User: The target is a phage tail assembly protein from Psychromonas: MVNKITKKVELIKPIDVEEGEPIKSVELREPRAGEMRGLSFTNIMQLDVDTMTVLIPRISDLTERQMLNLSPVNMTPLFTGVVGFFVHIDSPSE
The starting minibinder is: MSKIELYVRVLIKTVQLLIKEYGPDSPEYKRELNLEEIAFKDPLIEDLSGIFDKEELRRVIRDAGRELAEKARSPEEAREIIRRRFASLLERA

Predicted starting complex, target first:
Amino acid sequence: MVNKITKKVELIKPIDVEEGEPIKSVELREPRAGEMRGLSFTNIMQLDVDTMTVLIPRISDLTERQMLNLSPVNMTPLFTGVVGFFVHIDSPSE
Amino acid sequence: MSKIELYVRVLIKTVQLLIKEYGPDSPEYKRELNLEEIAFKDPLIEDLSGIFDKEELRRVIRDAGRELAEKARSPEEAREIIRRRFASLLERA
Repeated sequence: MVNKITKKVELIKPIDVEEGEPIKSVELREPRAGEMRGLSFTNIMQLDVDTMTVLIPRISDLTERQMLNLSPVNMTPLFTGVVGFFVHIDSPSE
Repeated sequence: MSKIELYVRVLIKTVQLLIKEYGPDSPEYKRELNLEEIAFKDPLIEDLSGIFDKEELRRVIRDAGRELAEKARSPEEAREIIRRRFASLLERA
């Protein structure tokens, strides 16, 4: 059982990195109980920045440092992507 | 929660974070507040364009952006403006 649900979100402003091309998109994995440990579901649904700053590095290749330096406009694709895992939003295959 | 409700909540949060980061009167806020760019980069935009008339959606986004730039001076005012401008869509979803 290694089938993971993921989604790819496109950033509004690429994130510069020391080595390689800037990060233009982020692959988010569906959070499991381990990634949710210590986090409030209510705070995620309320788009709490501190909670998202902890959660997103657990379910993506972004680091906490990158989250702390994140442009506010990039919150849109990331937060929509995260909350979309928890809300009852119709999938294309359904 | 409906797709339009999530969309609106995230837009509100993004604008609120811009206001908190830069202040409502700063050149940076005015430069970074491009609601059309922000809204059309949201992952839900394709789904919403299948639910609502695309030209109506674009007009609502554009009008909200103009009012935000003119009037939003606090996070709470930004929320009020965005929810009012999207009210018709929120009611129909």

Advisor: Every structure and binding effect discussed here is computed, not measured.

User: In the binder's first helix, L6 rests on target V83, and L17 on V49, P72 and M75. With L6A+L17I, is the binder predicted to hold on any differently?

Advisor: Yes, its predicted hold is far weaker. A6 only grazes target V83 and V87, I17 misses V49, and binder K13 loses its hydrogen bond to the target's L47 backbone. Shortening one side chain and rebranching another probably loosens the helix's fit.

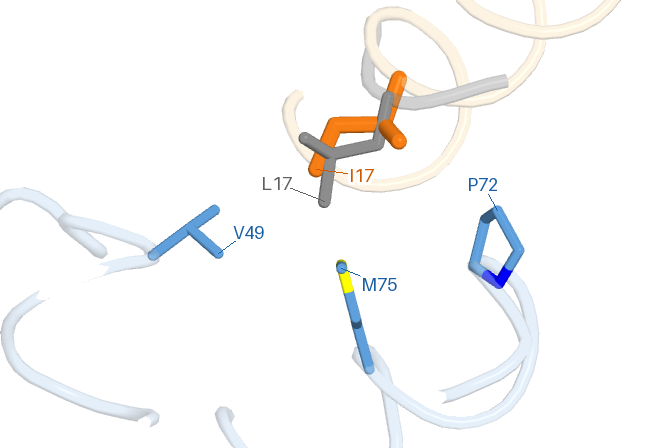
L17I beside target V49, P72 and M75, with the old side chain gray, the new one orange and target residues blue. Throughout, dashed lines are the polar contacts of just the one model drawn; the discussion ignores those that don't recur across predictions.

User: Binder V10 sits against target L47, T76 and T80, while E32, in the second helix, forms a salt bridge with target K13. Is V10A+E32R predicted to be the better binder?

Advisor: No, it is predicted to be much worse, with no reliable placement on the target. Alanine may leave a hollow, and arginine would repel the target's lysine.

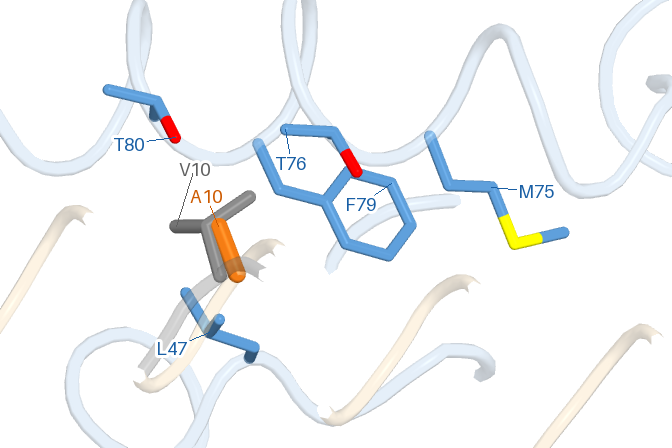
V10A with target L47, T76, F79 and T80.

User: The binder's own K13 touches target L47 and F79 and hydrogen-bonds to the L47 backbone. Its L44 touches T80. Does K13R+L44D retain less predicted affinity than the starting design?

Advisor: Yes, far less. R13 merely brushes target L47 and V49, without the hydrogen bond. D44 still meets T80, but binder P43 loses its contacts. Arginine's broader tip may fit poorly, and aspartate may be costly to bury.

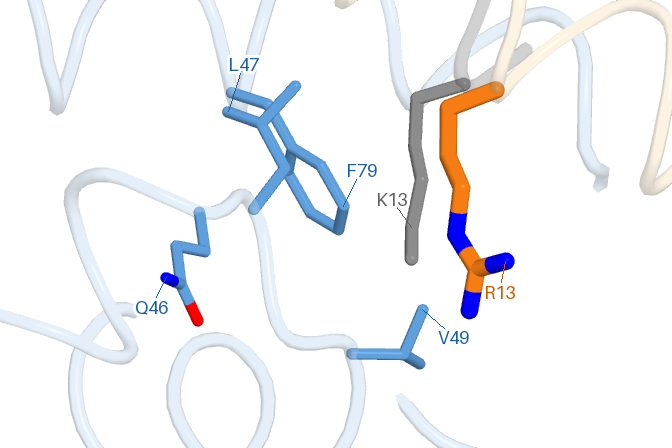
K13R with target Q46, L47, V49 and F79.

User: Binder K20 and S49 have no consistent contact with the target. What is the predicted verdict on K20E+S49G?

Advisor: Neutral, so the starting design remains the current lead. Neither new residue engages the target, which may explain why a charge reversal and a flexible glycine are tolerated.

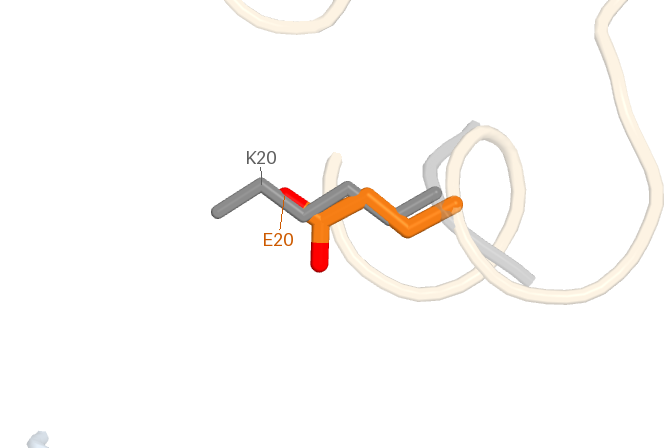
K20E, with no target residue near enough to draw.

User: Binder L6 lies against target V83, and P43, in the second helix, against P77 and T80. Is L6A+P43V predicted to harm or help the complex?

Advisor: It is predicted to help, and both swaps carry forward as the current lead. The binder shifts: A6 skims target V83 and V87, V43 keeps T80, Y7 settles onto T80 and V83, and K3 reaches V87. Binder K13 gives up its backbone hydrogen bond. A smaller residue 6 may make room for the tyrosine, while replacing proline may relax the second helix. L6A was also in the first mutant, so its partner swap seems to matter.

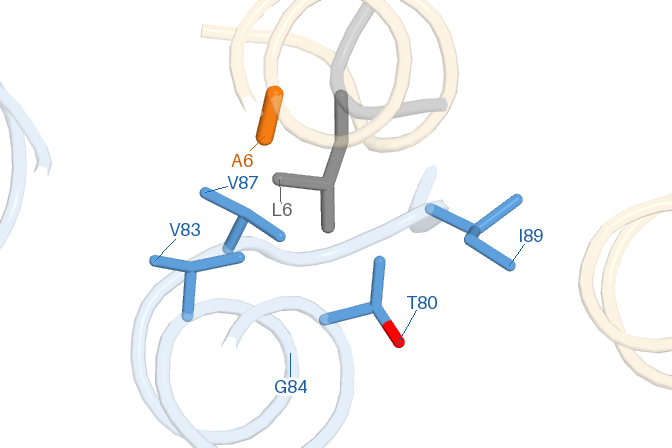
L6A with target T80, V83, G84 and V87.

User: In the current lead, E32 pairs with target K13, and E36 both touches and hydrogen-bonds to target T76. How do the predictions rate E32R+E36Q: helps, hurts or neutral?

Advisor: It hurts badly, leaving no dependable model of the complex. Both negative charges disappear and a positive one arrives near the target's lysine, plausibly turning attraction into repulsion.

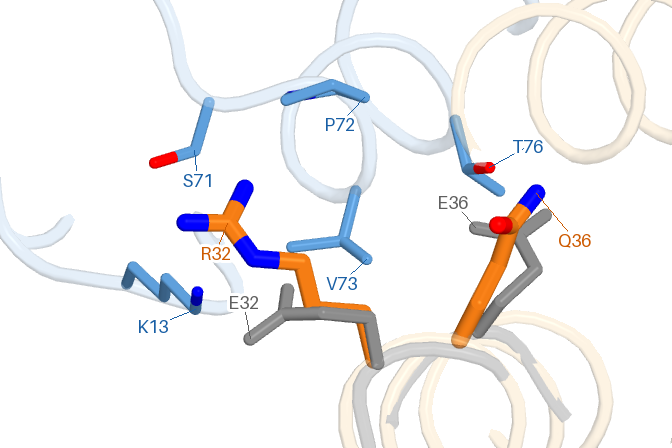
E32R+E36Q laid onto the current lead's pose, with target K13, V73 and T76.

User: Binder K3 leans on target V87, and A39 on I12 and T76. Does K3L+A39I change the modelled grip?

Advisor: Yes, the modelled grip falls sharply, and the binder's position becomes uncertain. Alanine lets the second helix lie close to the target, so isoleucine may prop it away. A cost from K3L cannot be excluded.

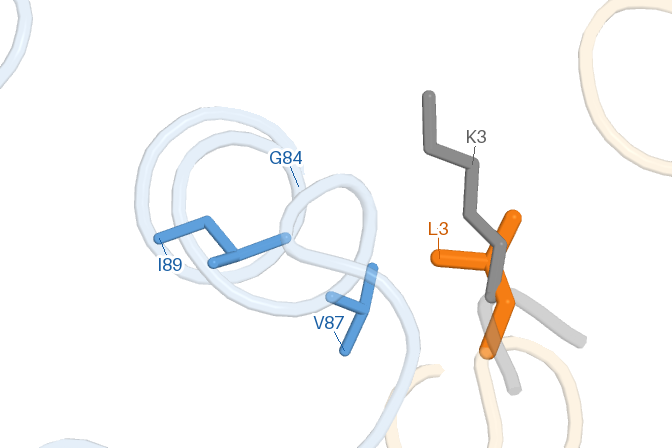
K3L with target G84, V87 and I89.

User: Binder Y7 covers target T80 and V83, and E36 hydrogen-bonds to T76. Is Y7N+E36Y expected to bind better?

Advisor: No, far worse, and no convincing arrangement emerges. Asparagine lacks the ring's broad packing surface, while tyrosine may be too bulky to replace the glutamate beside target T76.

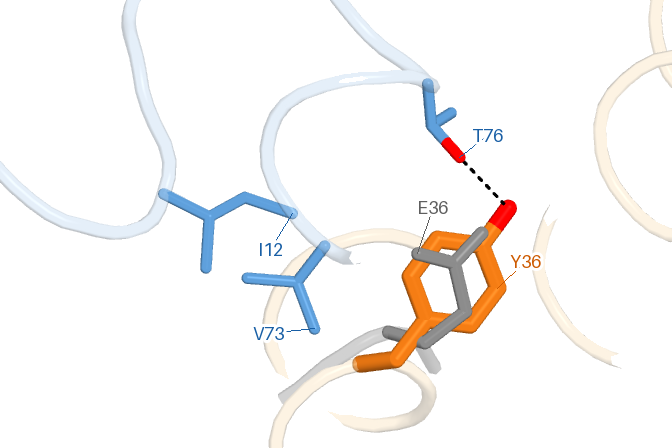
E36Y with target I12, V73 and T76.

User: Binder L18 contacts target P72 and V73, and V43 contacts T80. Does L18K+V43P keep less computed affinity than the current lead?

Advisor: Yes, much less, with no trustworthy bound structure. Lysine would bring charge to a nonpolar patch, and restoring proline undoes part of the earlier successful pair. Either could contribute.

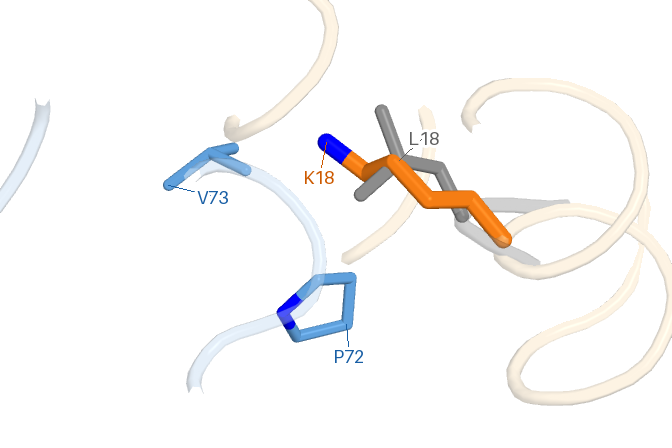
L18K with target P72 and V73.

User: Binder V10 now nestles among target L47, F79 and T80, while L48 has no lasting target contact. What is the computed verdict on V10M+L48V?

Advisor: Strongly detrimental. M10 touches target L47, T76 and T80 but not F79, and V48 stays off the interface. Binder Y7 loses V83, and V43 loses T80. The longer methionine may push its neighbours out of place, though L48V could also disturb the binder's fold.

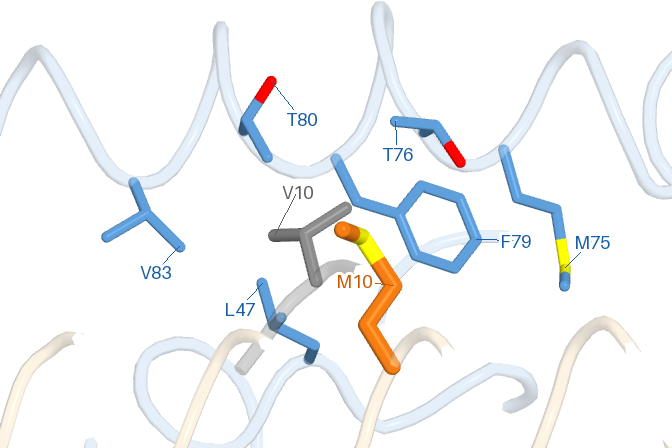
V10M with target L47, T76, F79 and T80.

User: Binder E32 makes the salt bridge to target K13, and I51, in the same helix, touches target I89. Is E32V+I51L harmful or helpful in the predictions?

Advisor: Very harmful, and the binder finds no clear seat. Valine cannot form a salt bridge, which seems a likelier explanation than the conservative swap at 51, though neither is tested alone.

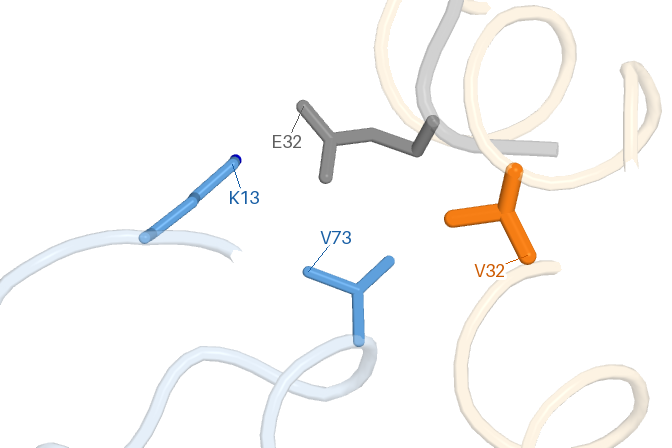
E32V laid onto the current lead's pose, with target K13 and V73.

User: Binder Y7 rests on target T80 and V83, and V10 on L47, F79 and T80. How does Y7Q+V10S rate in the modelling?

Advisor: It hurts greatly, and the complex cannot be modelled with confidence. Both swaps put polar groups against a largely nonpolar surface, probably sacrificing much of the first helix's hydrophobic packing.

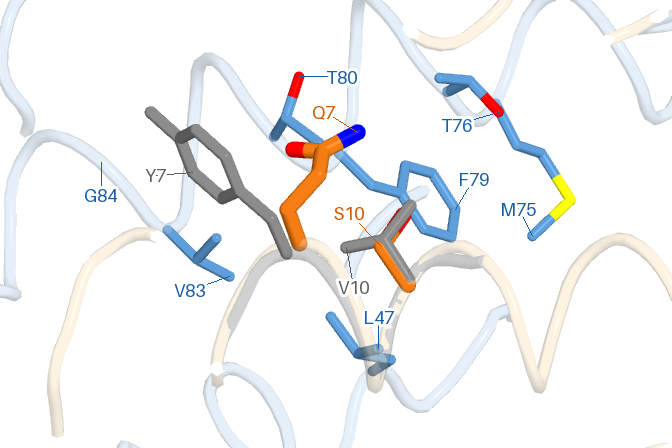
Y7Q+V10S laid onto the current lead's pose, with target L47, F79, T80 and V83.

User: In the binder's second helix, K30 makes no regular target contact, and I51 touches target I89. Is K30L+I51V predicted to hold on any differently?

Advisor: Yes, it is predicted to hold on better and becomes the current lead, keeping L6A+P43V. Neither L30 nor V51 steadily touches the target, but binder Y7 now also reaches target G84. The contacts explain little, so the gain may come from within the binder's fold.

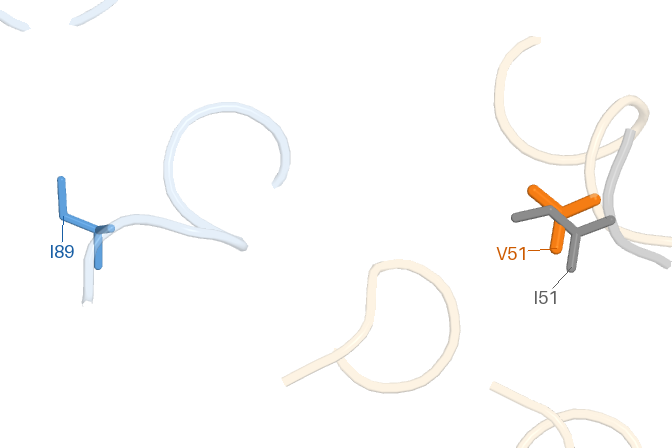
I51V with target I89.

User: Binder E36 lies against target T76 and hydrogen-bonds to it, while I38 just grazes I12. Is E36Q+I38E predicted to be the better binder?

Advisor: No, it is predicted to be far worse. Q36 keeps the hydrogen bond but not the packing, and E38 has no stable target contact. Binder F40 also leaves T76, and Y7 leaves G84. The second helix may sit less snugly, suggesting that the hydrogen bond alone is not enough.

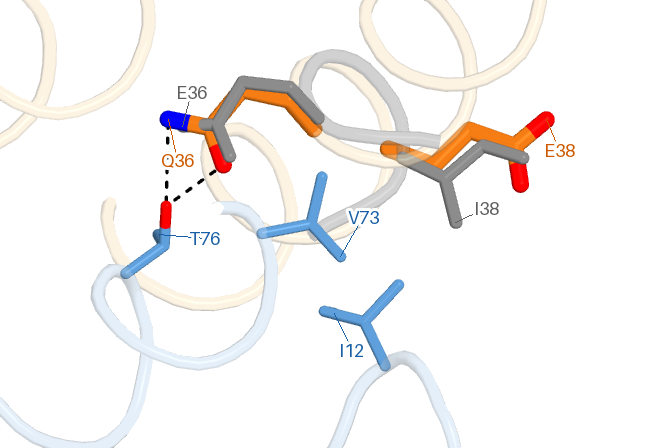
E36Q+I38E with target I12, V73 and T76.

User: M1, on the binder's opening loop, brushes target M45 and V87, and E32 pairs with target K13. Does M1F+E32V retain less predicted affinity than the current lead?

Advisor: Yes, far less, with no credible docking. Every mutant replacing E32 has ended this way despite different partner swaps, which points to the salt bridge. The effect of M1F stays unknown.

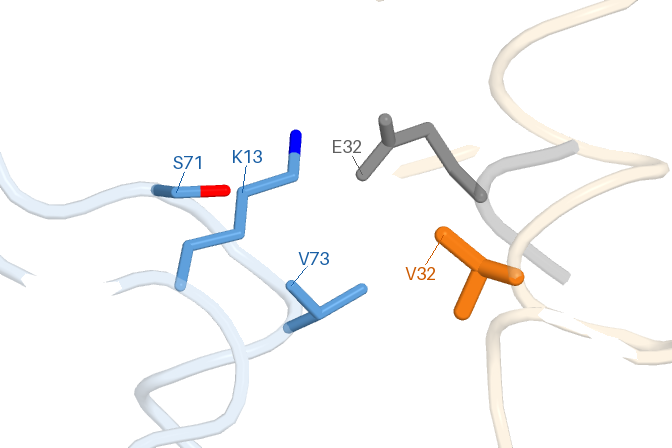
E32V laid onto the current lead's pose, with target K13, S71 and V73.

User: Binder T14 and E36 hydrogen-bond to target T76 from different helices. What verdict do the predictions give T14M+E36Q?

Advisor: Highly detrimental. M14 trades its hydrogen bond for contact with target M75 and F79. Q36 bonds to T76 and the P72 backbone, but binder L17 loses M75, L18 loses P72, and Y7 loses G84. Methionine may crowd the first helix, although E36Q also appears in other poor mutants.

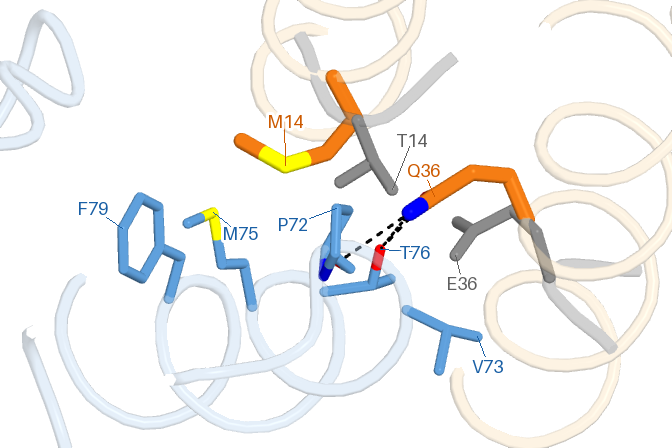
T14M+E36Q with target P72, M75, T76 and F79.

User: Binder T14 hydrogen-bonds to target T76, and L48 lies off the interface. Is T14M+L48F expected to be harmful or helpful?

Advisor: Very harmful. M14 again meets target M75 and F79, while F48 makes no steady target contact. Binder L35 loses I12, and E36 no longer packs against T76. The repeated drop suggests that extra nonpolar contact cannot replace threonine's compact hydrogen bond, though L48F may share the blame.

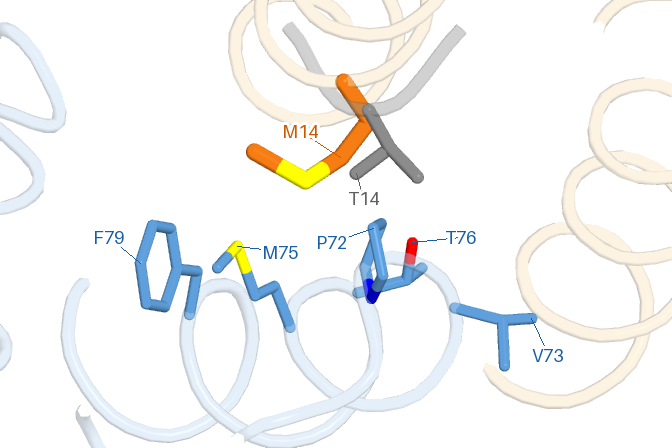
T14M with target M75, T76 and F79.

User: Binder F40 presses on target T76, while K54, in the third helix, has no regular target contact. What is the predicted rating for F40L+K54E?

Advisor: It hurts severely. L40 scarcely reaches target T76, and E54 stays off the interface. Binder Y7 loses V83 and G84, and V10 loses F79. The phenylalanine ring may brace these neighbours, though the charge reversal could matter too.

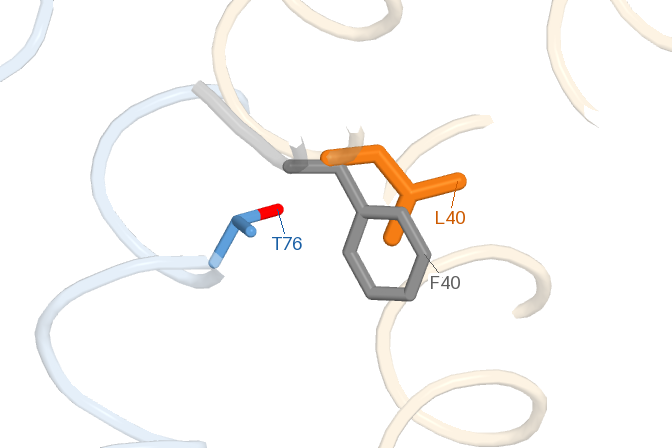
F40L with target T76.

User: Which design comes out best overall, and what does this target want?

Advisor: The best carries L6A+P43V and K30L+I51V. It is predicted to bind far better than the start, with a confidently modelled interface: MSKIEAYVRVLIKTVQLLIKEYGPDSPEYLRELNLEEIAFKDVLIEDLSGVFDKEELRRVIRDAGRELAEKARSPEEAREIIRRRFASLLERA

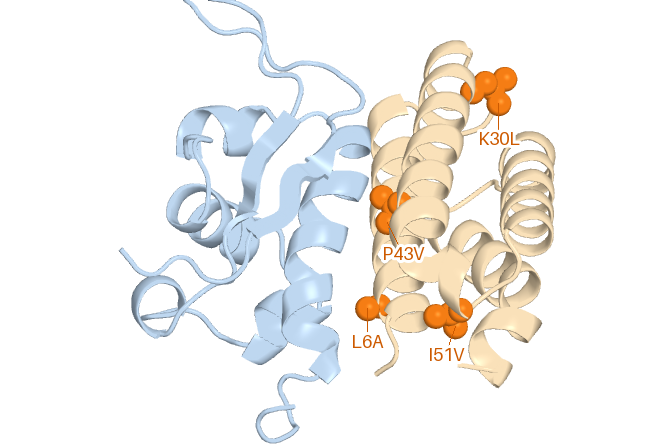
The final complex, with the target pale blue, the binder pale orange and side chains that differ from the start as orange spheres.

The predictions favor a close, mostly nonpolar fit along the target's helical surface. On the binder's first helix, that means an aromatic Y7 over target T80, V83 and G84, a compact V10 against L47 and F79, and leucines at 17 and 18 on M75, P72 and V73. Binder K3 and K13 add packing against target V87 and L47, respectively.

On the second helix, they favor a small A39, an aromatic F40, and nonpolar L35 and V43, together covering target I12, T76 and T80. The favored polar anchors are binder T14 and E36, hydrogen-bonded to target T76, and an acidic E32 opposite target K13.

The predictions argue against removing that acid, resizing V10, enlarging T14 or A39, shrinking F40, or putting polar groups at binder positions 7, 10 and 18. Because every mutant pairs two swaps, these preferences are inferences, best supported where different pairs give the same result.